Interviewer: The target is a BMC domain-containing protein: MDPMSDKARIIQEFVPGKQVTLAHIIANADQQLFAKIGLMDKTAGSVAVLTLTPGEAAIIGGDIATKSSAVQLAYVDRFSGSLLLVGQLSDIETAVRDVVDTLRDVLGFTPAPITRT

The starting nanobody, numbered sequentially along its chain, is: EVQLVESGGGLVQPGGSLRLSCAASGRTVDDLNMAWFRQAPGQEREFVAGIIAGGTSTLYADSVRGRFTNSRDNSKNTLYLQMNSLRAEDTAVYYCAAPDSDYYVFLSNEKTYAYWGQGTLVTVSS

Here is the predicted structure of the unmutated complex.
Amino acid sequence: MDPMSDKARIIQEFVPGKQVTLAHIIANADQQLFAKIGLMDKTAGSVAVLTLTPGEAAIIGGDIATKSSAVQLAYVDRFSGSLLLVGQLSDIETAVRDVVDTLRDVLGFTPAPITRT
Amino acid sequence: EVQLVESGGGLVQPGGSLRLSCAASGRTVDDLNMAWFRQAPGQEREFVAGIIAGGTSTLYADSVRGRFTNSRDNSKNTLYLQMNSLRAEDTAVYYCAAPDSDYYVFLSNEKTYAYWGQGTLVTVSS
């Protein structure tokens, strides 16, 4: 078997171990969403949802996000790897970018595109 | 099982400060999300501040953000709520709360929490 075939097999057998599986921004979240999560006095703002693998990375992602801008963590689940950020849009965009970039550049995660609604 | 006892409430003038304590017993709470709620007379209980398990990150209700600071001292198994620039609308009984489990927990939803203290009264009046 030539060296090129060995490299091709290794690449095809790669199983991703670390990745951002979701990075989504809700730019103008409804008051009803904030009420459902218990922030009854919040009438406007932005929300980001991230899902990370392995699930323990949610703690790391939350730490990066809250050090990056004035966002707050409303939810972190280290079992599922999910986290939810609340804040103003510019702060949310900064934090999500920093999480994705730091996980990619420092920790070797496969990134996901940041999506918006 | 965890038991929670709030203290530090009292009468204070508008613009004043108080520090509330929530002493936990029965287990260590450094691995639990925990929260402060308050209830004014005739009102539904509302979220004030929640702190993430294993860290110091806190979610605040907009009405208190910038004025209140939540923290914990794991060596004393105790949470603190520093309340500055107090206003008449901060008058309420303040409760500390802890969940059964840290899975699928929204900090600000009171249904997340299974264990509650008996509360400490804060009155802000001139």

Designer: Every structure and outcome here is a computed prediction, plausible but untested by experiment.

Interviewer: In the binder's CDR3 loop, L107 rests against target A74, and their backbones share a hydrogen bond. Up, down, or flat: where does L107S send predicted binding?

Designer: Far down. No reliable bound position emerges. Serine could still make the backbone bond, so leucine's hydrophobic bulk probably matters.

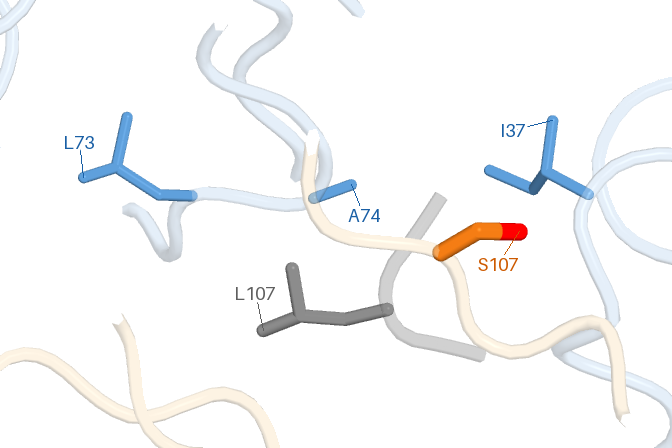
L107S overlaid on the earlier pose near target I37, L73 and A74, with the old side chain gray, the new orange and target residues blue. Only one of the repeated predictions is pictured each time, with dashes for its possible hydrogen bonds; a bond that most other predictions lack is treated as absent in the text.

Interviewer: Also in CDR3, Y104 touches target D77, while S108 hydrogen-bonds to the target's I37 backbone and lies against its G38 and L39. Is Y104F/S108F predicted to hold on as well as the baseline?

Designer: No, much less well, with no convincing placement. Phenylalanine may be too bulky at 108, though either lost hydroxyl could contribute.

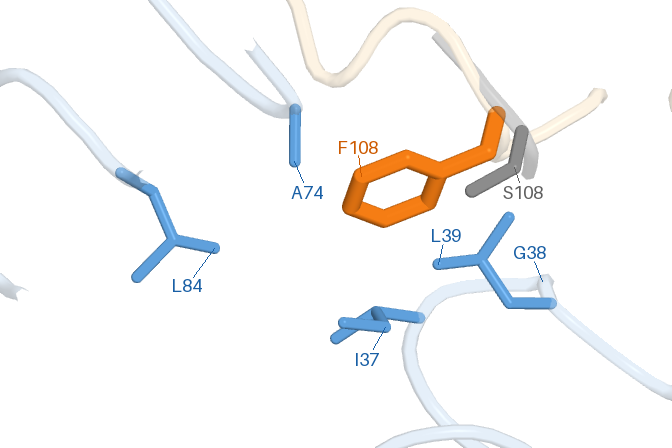
S108F beside target I37, G38 and L39.

Interviewer: I52, in CDR2, contacts target L73 and V76; binder F106 contacts target I37 and Y75. Is I52M/F106Q a predicted improvement?

Designer: No, a large regression, leaving the docking uncertain. Polar glutamine likely suits that hydrophobic patch poorly, but methionine may share the blame.

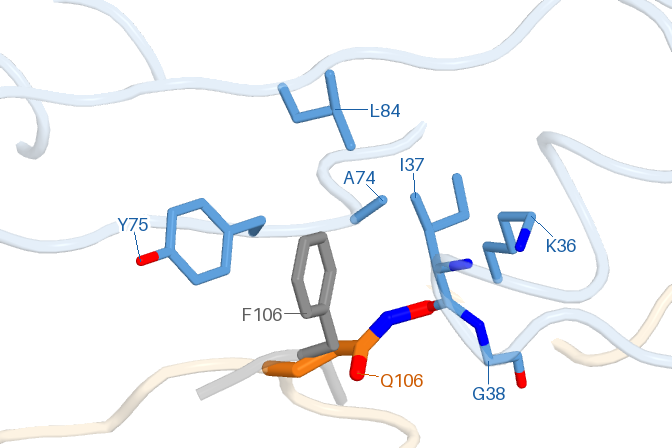
F106Q near target I37, A74 and Y75.

Interviewer: Back to Y104, against target D77, and S108, against target I37 through L39. How's modelled binding affected by Y104I/S108Q?

Designer: Very negatively, with no dependable fit. Crowding at 108 is again plausible, although I can't separate it from losing the ring at 104.

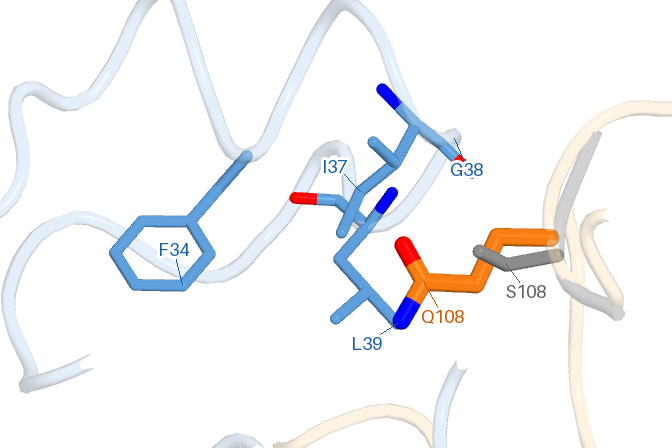
S108Q overlaid on the earlier pose, near target I37, G38 and L39.

Interviewer: N109, in CDR3, hydrogen-bonds to the backbone of target K36 and I37. Does N109L move predicted binding up, down, or nowhere?

Designer: Up, making this the baseline. Leucine trades those bonds for packing against target I37 and G38, and binder F106 gains contact with target A74 and L84. Covering this helix end with a nonpolar group may be worth more than hydrogen bonds that water can also supply.

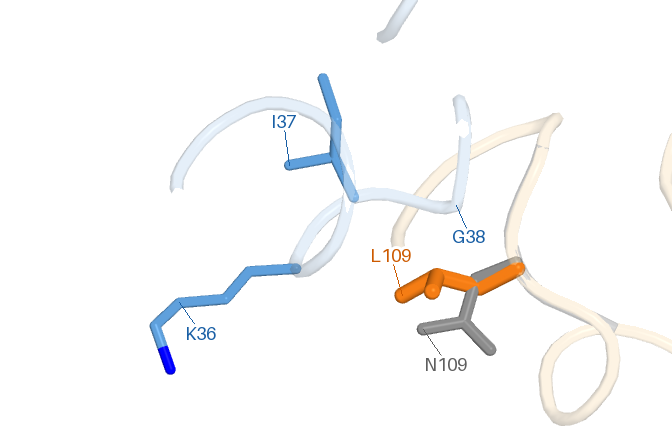
N109L beside target K36, I37 and G38.

Interviewer: L59, in CDR2, nestles among target L39, Q72, L73 and A74. Should the L59G variant hold on just as well?

Designer: No, predicted binding is far weaker, with no clear pose. Glycine probably leaves a hydrophobic gap and loosens the backbone.

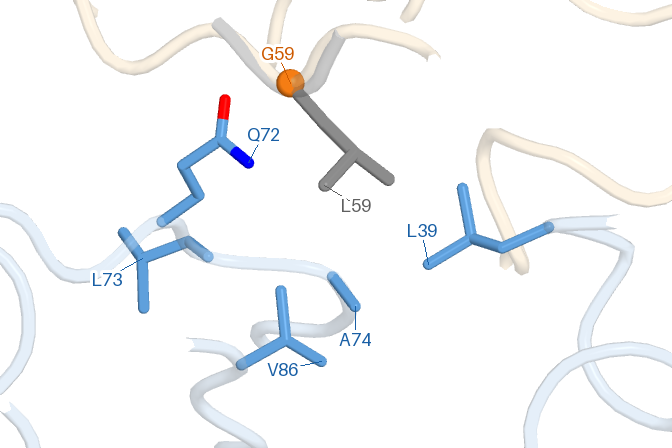
L59G overlaid on the earlier pose, near target L39, Q72 and A74.

Interviewer: Does L59W, replacing the same leucine in the same patch, improve the prediction?

Designer: No, it's a severe regression, again without a trustworthy pose. Tryptophan likely overfills the space. Together, these variants suggest a site sized for leucine.

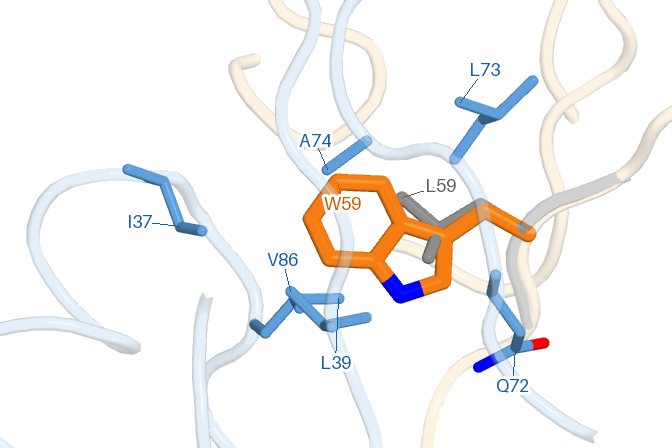
L59W overlaid on the earlier pose, near target L39, Q72 and A74.

Interviewer: S108 still bonds to the target's I37 backbone and touches its G38 and L39. How's binding affected by S108P?

Designer: Very negatively, in the prediction. Proline touches all three residues, but the hydrogen bond goes, and binder F106 loses target A74. The rigid ring may distort this stretch of CDR3.

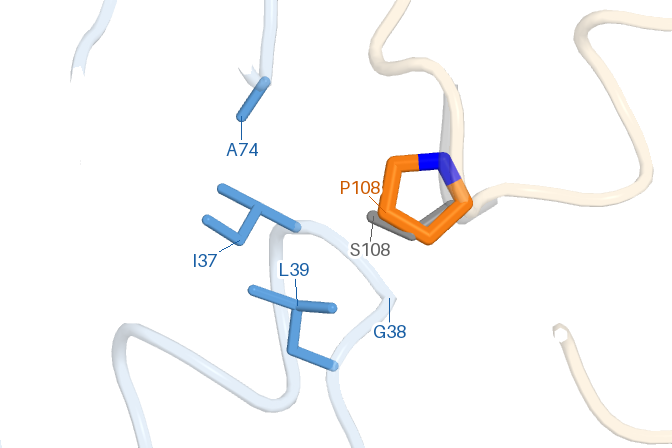
S108P near target I37, G38, L39 and A74.

Interviewer: S108A/T112S changes that same serine, plus a CDR3 threonine with no lasting target contact. Is predicted binding up, down, or flat?

Designer: Up, and both mutations join the baseline. Alanine stays against target G38 and L39 without the hydrogen bond; S112 makes no stable contact. Binder Y103 gains target F79, while F106 loses target A74 and L84, and binder S63 loses a bond to target D41. Smallness seems more important than a hydroxyl at 108, though neither mutation is tested alone.

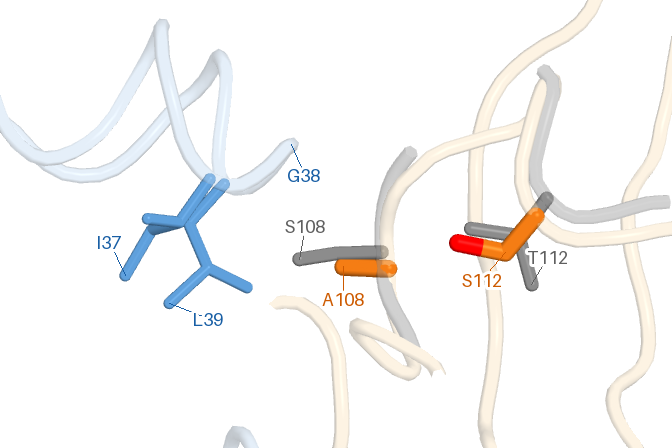
S108A/T112S with target I37, G38 and L39.

Interviewer: In CDR3, P99 has no consistent target contact, and Y104 leans on target D77. Is P99T/Y104P expected to hold on as well?

Designer: Yes, and even better, so both carry forward. P104 meets target Y75 and D77, while T99 remains unengaged. Binder V105 gains a backbone bond with target V76, and S63 regains its bond to target D41. Binder D102 loses its salt bridge to target R78, and Y103 leaves target F79. Relocating the proline may shape the loop to follow the target strand.

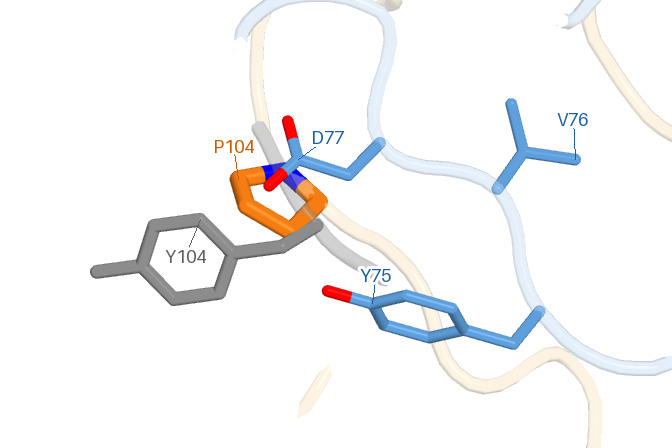
Y104P beside target Y75, V76 and D77.

Interviewer: T58, in CDR2, only grazes target Q72, and V105 has that backbone bond to target V76. Is T58I/V105S an improvement?

Designer: No, a predicted regression. Both interactions persist, so the contacts don't explain it. Perhaps valine's preference for an extended backbone helps, but either mutation could be responsible.

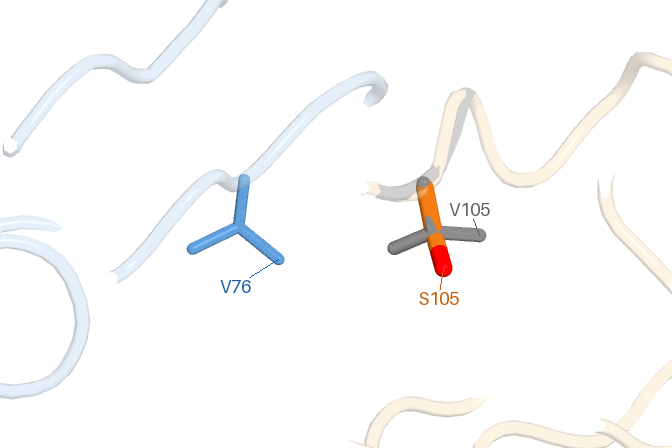
V105S beside target V76.

Interviewer: P104 sits against target Y75 and D77, and A108 against target G38 and L39. What does P104W/A108L do to computed binding?

Designer: It hurts greatly, leaving no well-defined complex. That fits limited room at 108, though every bulky replacement there comes paired with a mutation at 104.

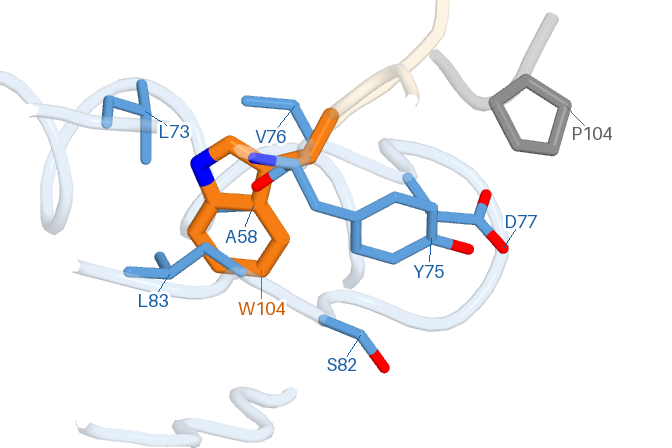
P104W overlaid on the earlier pose, near target Y75, V76 and D77.

Interviewer: P104Y alone restores tyrosine where proline meets target Y75 and D77. Up, down, or flat?

Designer: Predicted binding goes down. Tyrosine touches both residues, binder I52 gains target V76, and binder R65 adds a hydrogen bond to target Q72. Since proline does better without those extras, its advantage probably lies in restraining the loop.

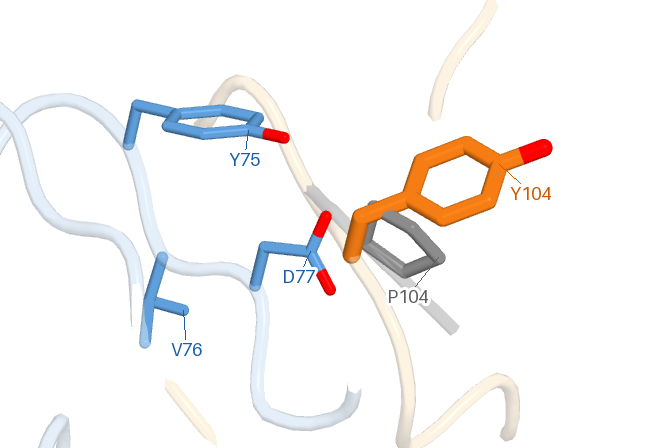
P104Y beside target Y75, V76 and D77.

Interviewer: S101, in CDR3, just brushes target R78. Does the S101G variant keep its predicted hold?

Designer: Yes, about as well, and the baseline stays. Glycine's backbone hydrogen-bonds to target R78, a gain that extra flexibility may offset.

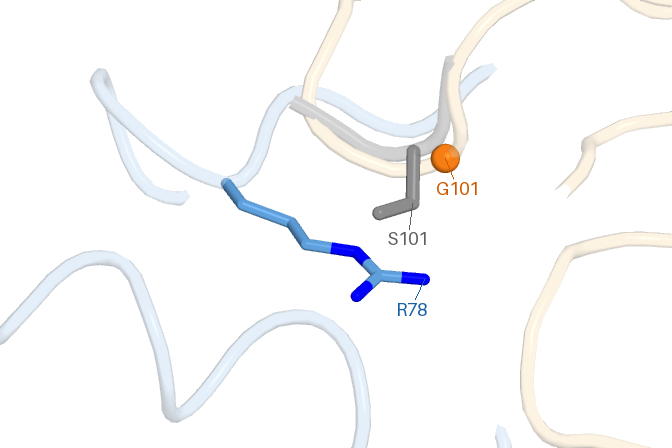
S101G beside target R78.

Interviewer: P104K/V105A replaces the proline against target Y75 and D77 and the valine bonded to target V76. Does it improve modelled binding?

Designer: No, it's a step back. Those contacts survive, and lysine shows no salt bridge to target D77. A floppier loop could be the cost, though the contacts can't establish that.

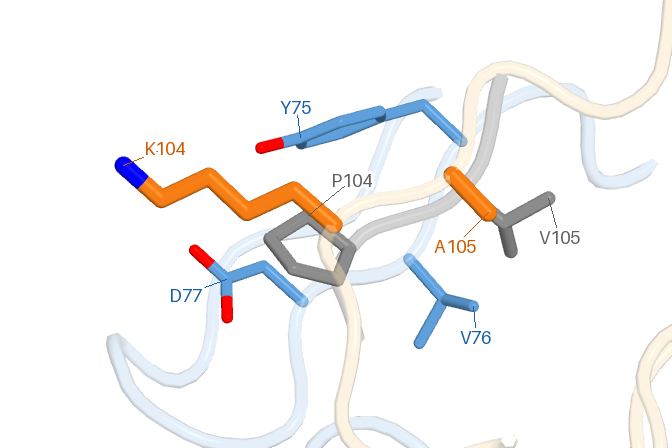
P104K/V105A with target Y75, V76 and D77.

Interviewer: How's predicted binding affected by S101R, at the serine skimming target R78?

Designer: It isn't, really, so serine stays. Arginine lies against target R78 and bonds to it through its own backbone, but the neighboring positive charges may cancel the benefit. Binder I52 gains target V76, while D62 loses packing against target K42.

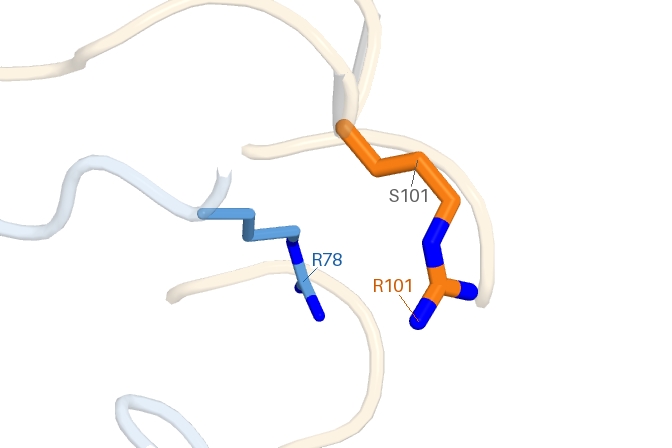
S101R beside target R78.

Interviewer: Which design comes out best overall?

Designer: The one carrying P99T/Y104P/S108A/N109L/T112S, predicted to bind far better than the start, with a confidently modelled interface: EVQLVESGGGLVQPGGSLRLSCAASGRTVDDLNMAWFRQAPGQEREFVAGIIAGGTSTLYADSVRGRFTNSRDNSKNTLYLQMNSLRAEDTAVYYCAATDSDYPVFLALEKSYAYWGQGTLVTVSS

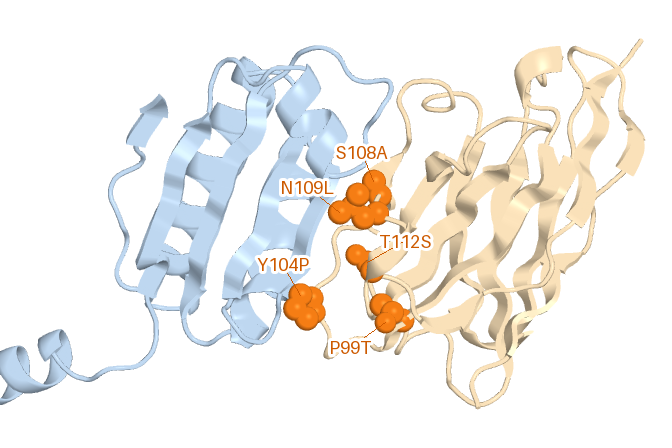
The final complex, with the target pale blue, the binder pale orange and side chains changed from the start as orange spheres.

Interviewer: So what does this target want from a binder?

Designer: The predictions favor a CDR3 that pairs with the target strand, backbone to backbone, through binder V105 and L107 opposite target V76 and A74. They prefer proline at 104 and leucine at 107. Around target I37 through L39, they favor nonpolar packing: leucine at binder 59 and 109, something small like alanine at 108, and probably phenylalanine at 106.

The binder's framework also contributes, though no variant tests it: F47 covers target L39, Y60 and R65 engage target Q72, S63 bonds to target D41, and D62 forms a salt bridge with target K42.

The predictions argue against glycine or tryptophan at 59, serine at 107, and proline or, less certainly, bulk at 108. Extra contacts alone, as at 101, bring no predicted gain; side-chain fit and loop shape appear to count for more.